# Mutations in a minibinder against a retrotransposon gag domain-containing protein

Target, a retrotransposon gag domain-containing protein from Asteraceae: MSTTNDNQPPNPTTSAASLHPAYSVSNIQLKIRTLDGKKVTYSSWVKLFQFHAIAYKVLSHLDGTPQPNSTAPTYAAWKELDALVSQWIYSIVSDELLTQILDTSATARDTWLKLDKIFHFNKQTRATALETQFINLKLAACASVDDYCQQLKDLANQLVDVDHPISDSRLVLQLVRGLSTEFATTAQLIHAQKADWDLARTMLHDEVIRQESQ

Starting minibinder: MDLDADDFIPDERKDYARLLKPFIKELERLYNKLKENGGDEDFIEYLKEQIEEIKEFRRKLRS

Modelled complex:
Amino acid sequence: MSTTNDNQPPNPTTSAASLHPAYSVSNIQLKIRTLDGKKVTYSSWVKLFQFHAIAYKVLSHLDGTPQPNSTAPTYAAWKELDALVSQWIYSIVSDELLTQILDTSATARDTWLKLDKIFHFNKQTRATALETQFINLKLAACASVDDYCQQLKDLANQLVDVDHPISDSRLVLQLVRGLSTEFATTAQLIHAQKADWDLARTMLHDEVIRQESQ
Amino acid sequence: MDLDADDFIPDERKDYARLLKPFIKELERLYNKLKENGGDEDFIEYLKEQIEEIKEFRRKLRS
């Protein structure tokens, strides 16, 4: 644990020097992808958010450092920064996650811990359910090839967050297994070429274009 | 905080390297502003160190 207070405001010797560096953050959504637990994994999002919190000296709002007493001279400034960090979190989580964590009376740490609980709750049961969804996903159940590819990728990303990562080769094998018969030749080509995910997805997309132009 | 590029899944490394670019730029603008306007020297040095750490991390993500 650091012995310095990362949340200390700038020295008050000038007007310009009185602003905490966190107030310099503009549009955090341009710097951190929106967390959805599908395209954007929790494990990677957490690390990047913490990196921002460290750089702007607000990590103490997340890491369990005790807040100042409500009678301390630093409390008002701390409370303002805490609201700012909470707002950052709210602005870069999906609507689905936001409905689970929004609480106008919560500190940034309270909000942070709610996210942690959501993603760590009952990992083994969630992993089993996600594995079942992954092996059963078929193109026929999806709106399009692009939708099918996205849903597979989202499931693979969710499996990372429950400690069951899917290798690229396994992802491609499932992609091929779930295809419908009009893609049988493309599936054979993907397998024969030992295509990685990006190539396999591109080959499918090109085949969709070819079939639609007919 | 020590960020390890190996902790990021391969699909995310390229995307996050791209997103670190505007983050680095924002920090560099703040650093230059504080240097020009006589900001807190301890924070300026801290910020310089953070910028270099983030740049090194971005290079590792891209490797």

All structures described here, and all gains, losses and neutral effects, were estimated by computation rather than measured.

## Step 1: E26Q and L27M

Together, binder mutations E26Q and L27M were predicted to be strongly deleterious relative to the parent (the best design so far, here the starting one). In the parent, E26 formed a salt bridge with target K31 and hydrogen bonds with target S26 and Y56, while L27 lay against target A55 and Y56. The variant could not be placed reliably. Either the lost charge or the more flexible methionine may have been responsible, and neither mutation was kept.

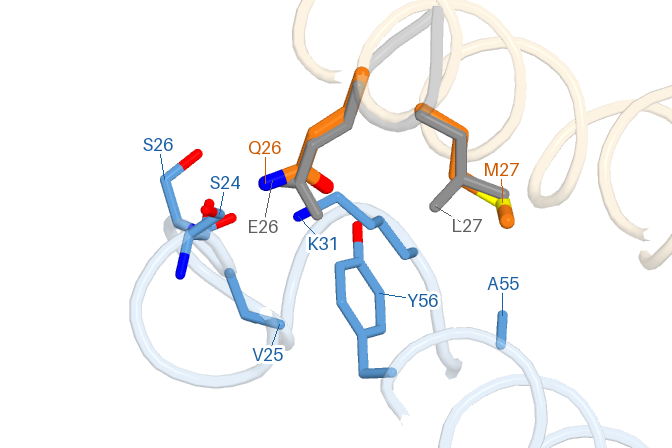
E26Q and L27M overlaid on the parent's pose near target S26, K31, A55 and Y56, with old side chains gray, new ones orange and target residues blue. Dashes in these pictures mark polar contacts in a single prediction; a bond that most other predictions lack is treated as absent in the text.

## Step 2: D15E and F43Y

The pair D15E and F43Y was predicted to be highly beneficial. In helix 2, Y43 preserved the phenylalanine's packing against target P21 and K57 and added a hydrogen bond to the backbone of target A55. In helix 1, the salt bridge from D15 to target R33 gave way to packing by the longer E15. Binder L19 also reached target K31. The tyrosine hydroxyl offered a plausible explanation, although neither mutation was tested alone. This variant became the parent.

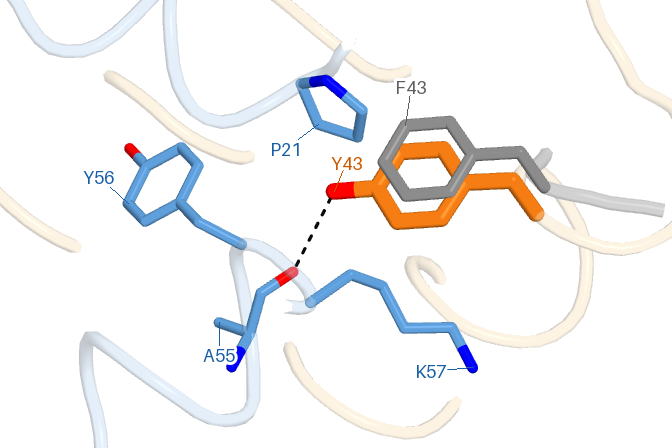
F43Y beside target P21, A55, Y56 and K57.

## Step 3: D11H

D11H, in helix 1, was predicted to be neutral. Histidine rested against target K153, as aspartate had. Elsewhere, binder K14 and E15 gained salt bridges to target D198 and R33, respectively, while binder E12 lost part of its contact with target T41. These changes may have offset one another, and position 11 did not appear to need a negative charge. The parent was retained.

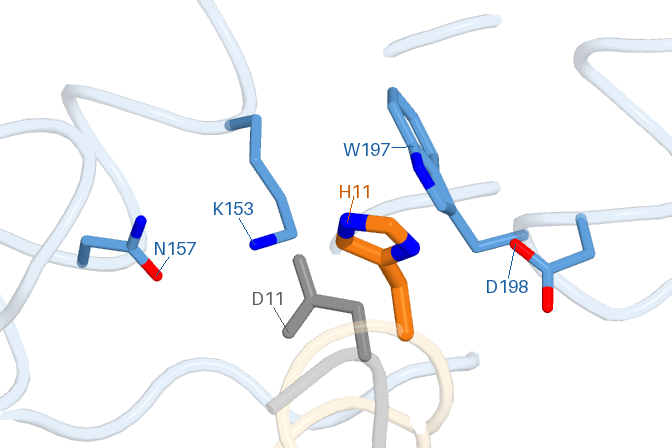
D11H with target K153, N157, W197 and D198.

## Step 4: E12I

With E12I, the binder was far less likely to bind, by the model. E12, near the start of helix 1, had formed hydrogen bonds with target T41, including its backbone, and with target S44. Isoleucine cannot make such bonds through its side chain, and no dependable pose emerged. This single mutation suggested that the glutamate anchored the helix in a polar site. It was discarded.

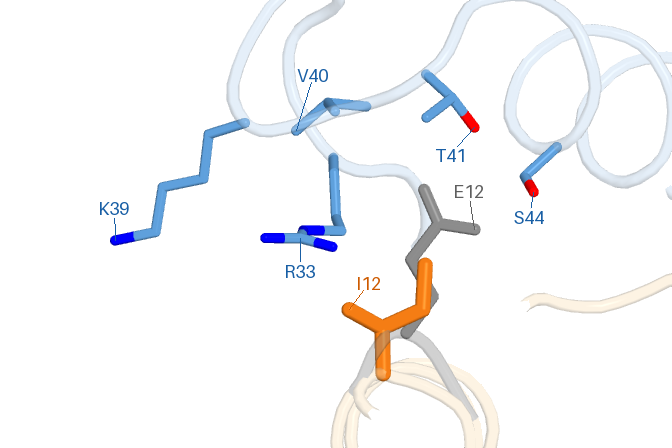
E12I overlaid on the parent's pose near target R33, T41 and S44.

## Step 5: E12A and L27V

Combining E12A with L27V was predicted to be very harmful. Alanine removed the carboxylate that had bonded to target T41 and S44, and valine shortened the side chain that had covered target A55 and Y56. The model could not settle on a complex. The result agreed with a need for E12, but the share due to L27V remained unknown. Both were dropped.

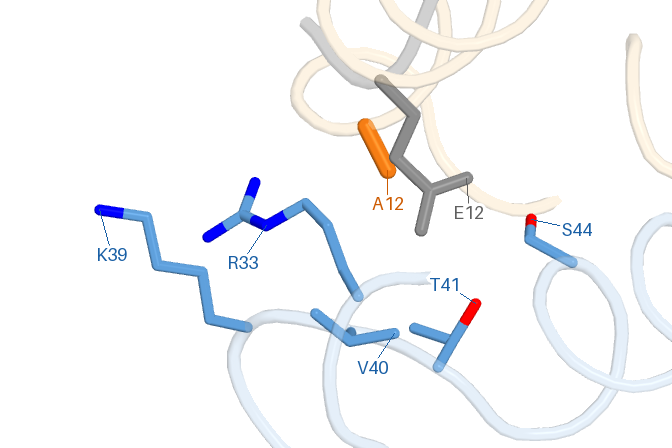
E12A near target R33, V40, T41 and S44.

## Step 6: F23L

F23L was predicted to be strongly deleterious. From the middle of helix 1, the phenylalanine had spanned target K31, H52, A55 and Y56, whereas leucine reached only H52. Binder E26 also lost its hydrogen bond to the backbone of target S26. New packing by binder L19 and Q50 did not compensate, which suggested that this broad site needed the surface of an aromatic ring. F23 stayed.

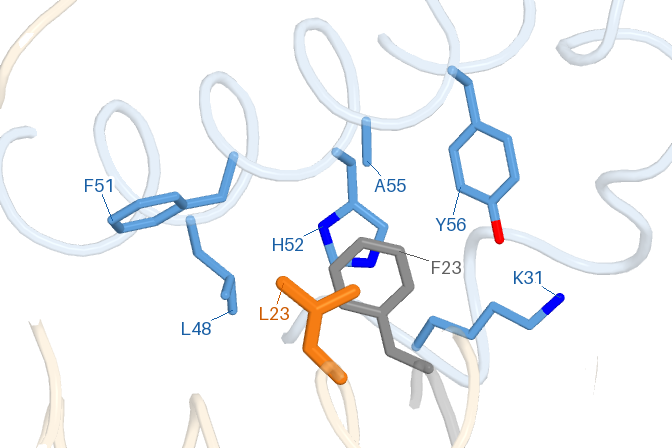
F23L among target K31, F51, H52, A55 and Y56.

## Step 7: L47I

The model rated the L47I variant less likely to bind than the parent. Both side chains, in helix 2, only grazed target A55. Binder Q50 gained packing against that alanine, but binder Y43 lost its hydrogen bond to the A55 backbone. The effect may therefore have been indirect, with the β-branched isoleucine altering how the helix sat. Leucine was kept.

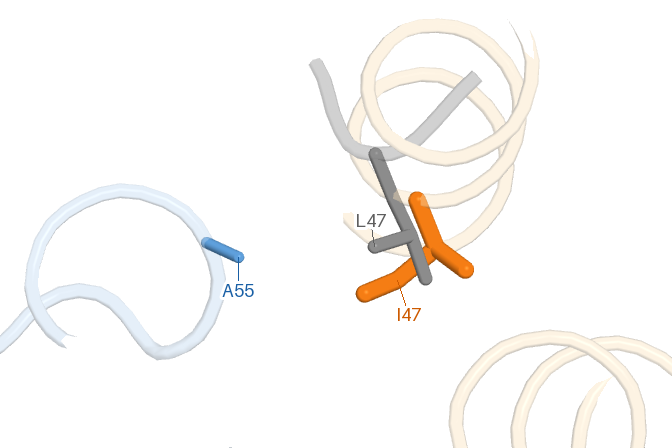
L47I next to target A55.

## Step 8: L27F and Y46D

A large deleterious effect was predicted for L27F with Y46D. In the parent, Y46 of helix 2 lay against target I54, A55 and K57 and formed a hydrogen bond with the backbone of target I54, while L27 met target A55 and Y56. The variant had no trustworthy pose. Aspartate probably could not replace the tyrosine's reach, and phenylalanine may have crowded the leucine's site, but the effects were not separated. The pair was rejected.

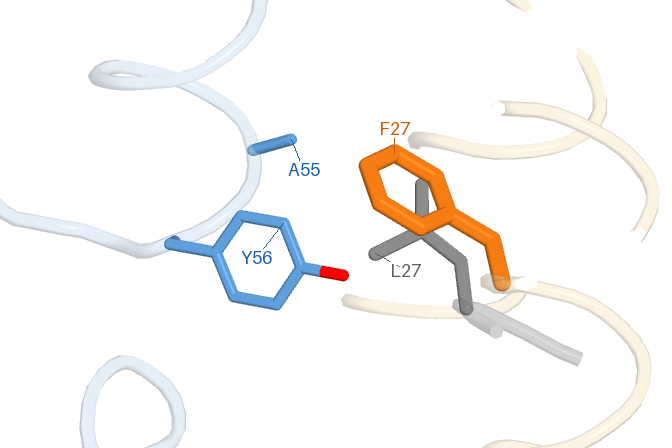
L27F beside target A55 and Y56.

## Step 9: F8R

F8R, in the binder's N-terminal loop, was predicted to be very harmful. F8 had packed against target S44 and K47, and with arginine the binder's placement became uncertain. Losing the ring and bringing a positive charge near the target lysine could both have contributed. The parent was unchanged.

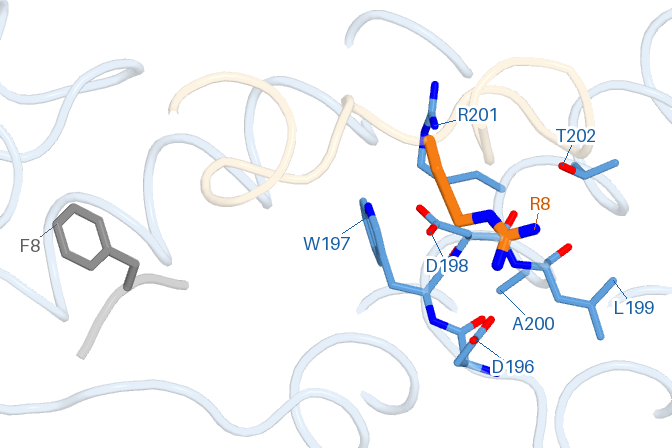
F8R overlaid on the parent's pose, with target residues D196 to T202.

## Step 10: E12P and E41D

The variant carrying E12P and E41D was, by the model, much less likely to bind, and it was set aside. No reliable complex was obtained. Binder E41, in helix 2, had made no persistent contact with the target, so E12P was the likelier cause. Proline could not reproduce the glutamate's hydrogen bonds to target T41 and S44, and may also have distorted helix 1.

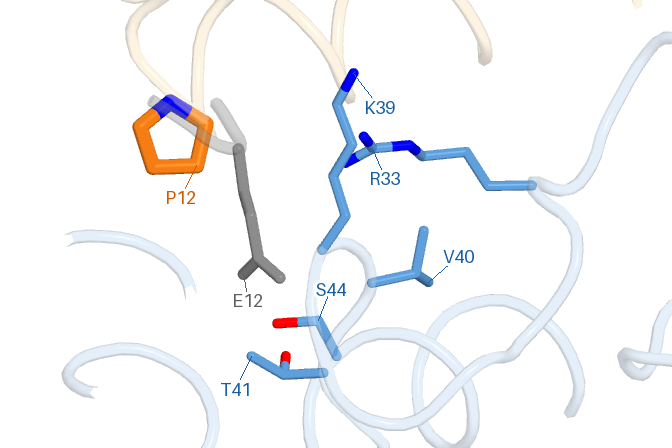
E12P overlaid on the parent's pose near target V40, T41 and S44.

## Step 11: Y16L

The prediction for Y16L, in helix 1, was neutral. Tyrosine had packed against target R33, S44 and L48, whereas leucine met target K47 in a shifted pose. Binder L19 picked up target L48, and the N-terminal loop exchanged contacts, with binder L3 leaving target F51 and gaining a backbone hydrogen bond to target K47. This rearrangement apparently made up for the missing ring. The mutation was not carried forward.

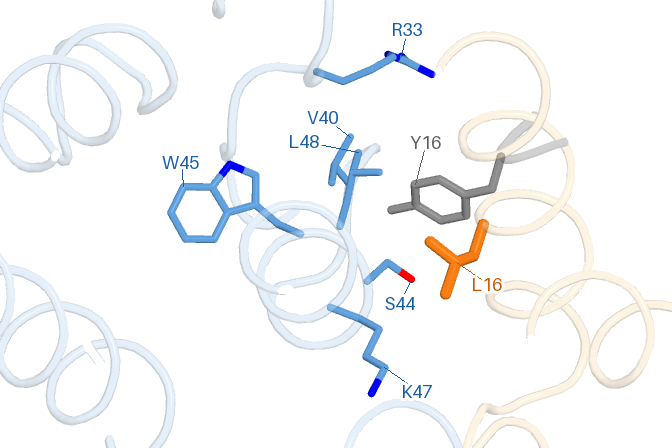
Y16L with target R33, S44, K47 and L48.

## Step 12: L30I

L30I was predicted to be harmful and was not adopted. Leucine and isoleucine, late in helix 1, both packed against target S24, so the contacts did not explain the decline. Isoleucine's lower preference for helices was one possible reason.

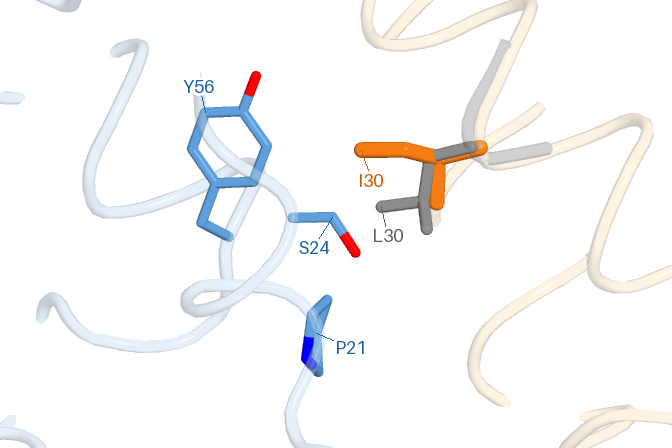
L30I near target P21, S24 and Y56.

## Step 13: E26K and I54Y

Binder mutations E26K and I54Y made binding far less likely, by the model. E26 had paired with target K31 and bonded to target S26 and Y56, and binder I54, in helix 2, had packed against target F51. The variant took a different pose, in which neither new residue held a stable contact. Repulsion from target K31 or the tyrosine's bulk could have displaced the binder. Both mutations were discarded.

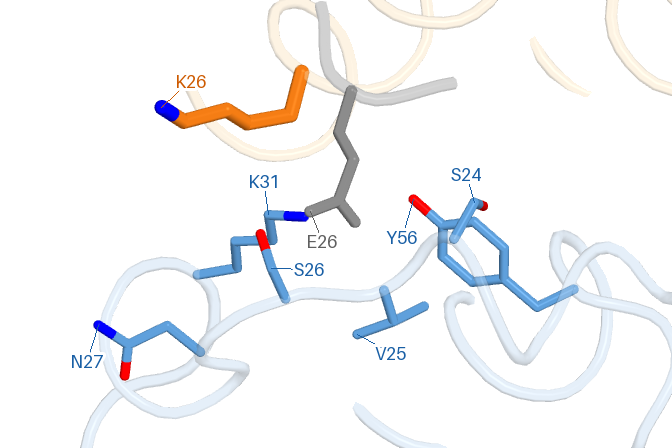
E26K with target S24, V25, S26, K31 and Y56.

## Step 14: L27M and N37L

L27M together with N37L was predicted to be highly deleterious, and the parent was retained. The model gave no convincing pose. Binder N37, at the end of helix 1, had no lasting target contact, which pointed toward a disturbance of L27's packing on target A55 and Y56. L27M had also been present in step 1, but an effect of N37L on the binder's fold could not be excluded.

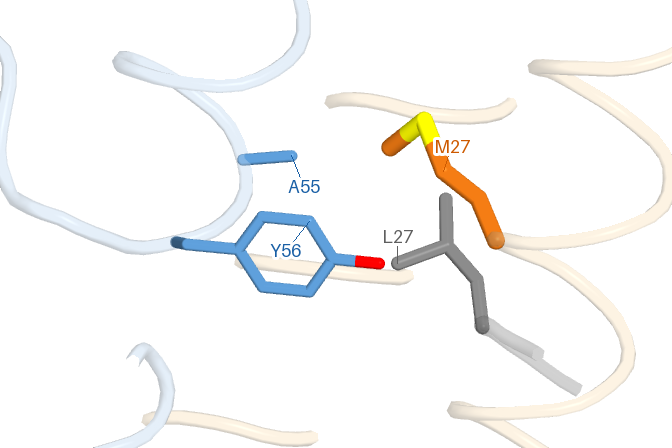
L27M beside target A55 and Y56.

## Step 15: E41P

E41P was predicted to be harmless, though no improvement. Neither glutamate nor proline engaged the target consistently, and proline is often tolerated at the start of a helix, as here in helix 2. This tolerance supported E12P as the main cause of the loss in step 10. The parent stayed the same.

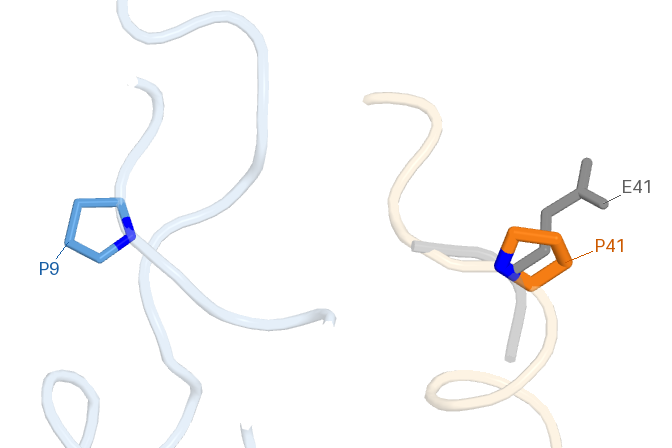
E41P shown with target P9.

## Step 16: E12L and D40T

For E12L with D40T, the predicted effect was strongly harmful. The pose shifted, and L12 merely brushed target S44, N157 and V160, without the glutamate's hydrogen bonds to target T41 and S44. In the loop between the binder's helices, D40 had made no regular contact, and T40 hardly reached target S18. Binder E15 and Y16 also lost their packing on target R33. New contacts elsewhere did not compensate, consistent with a need for the E12 anchor. Neither mutation was kept.

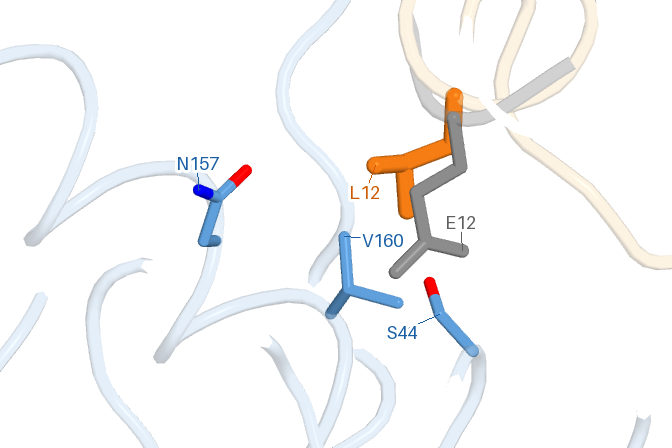
E12L near target S44, N157 and V160, with the parent overlaid on the variant's pose.

## Step 17: Q50H

Q50H, in helix 2, was predicted to be beneficial. Glutamine had only skimmed target I54 and A55, whereas histidine packed against target F51, I54 and A55 and formed a hydrogen bond with the F51 backbone. Binder Y16 gained a hydrogen bond to target S44, although the salt bridge from binder D7 to target K47 and some packing on target K31 were lost. The imidazole probably suited this site by combining a flat surface with a polar group. This variant became the parent.

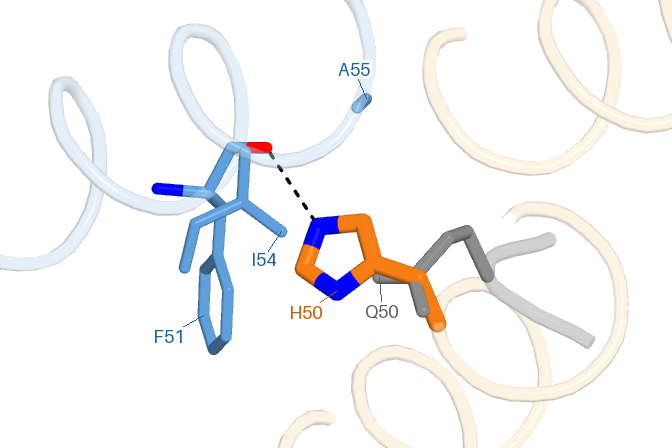
Q50H against target F51, I54 and A55.

## The final design

The best design carried D15E, F43Y and Q50H. By the model, it was far more likely to bind than the starting design, and its interface was predicted with confidence.

Final sequence: MDLDADDFIPDERKEYARLLKPFIKELERLYNKLKENGGDEDYIEYLKEHIEEIKEFRRKLRS

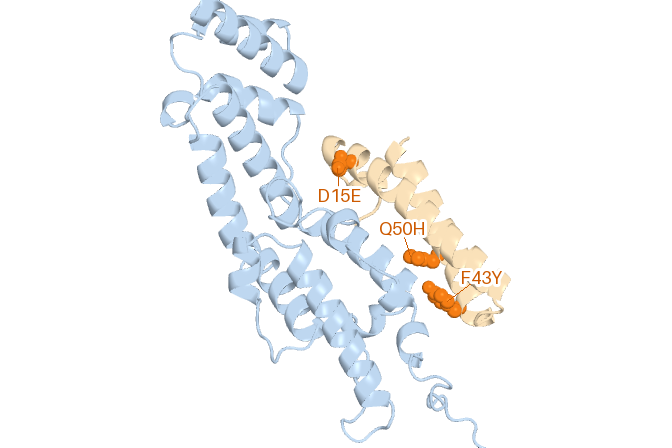
The whole final complex, with the target pale blue, the binder pale orange and the side chains that differ from the start as orange spheres.

## What the predictions favored for this target

Single mutations gave the clearest evidence for binder F8, E12 and F23. The predictions favored a ring at position 8 against target S44 and K47, a glutamate at 12 bonding to target T41 and S44, and a broad aromatic side chain at 23 against target F51, H52 and Y56. Arginine at 8, leucine at 23 and every nonpolar replacement tried at 12 fared poorly.

Along helix 2, the favored side chains were rings that could both pack and bond to the target's backbone. Binder Y43, Y46 and H50 did so with target A55, I54 and F51, respectively, although only H50 was tested in isolation. Paired mutations also argued, less directly, for keeping the negative charge of binder E26 opposite target K31 and binder L27 against target A55 and Y56.

Even conservative changes from leucine to isoleucine were disfavored at binder positions 30 and 47. Positions 11, 16 and 41 each accepted the substitution tried, without predicted gain.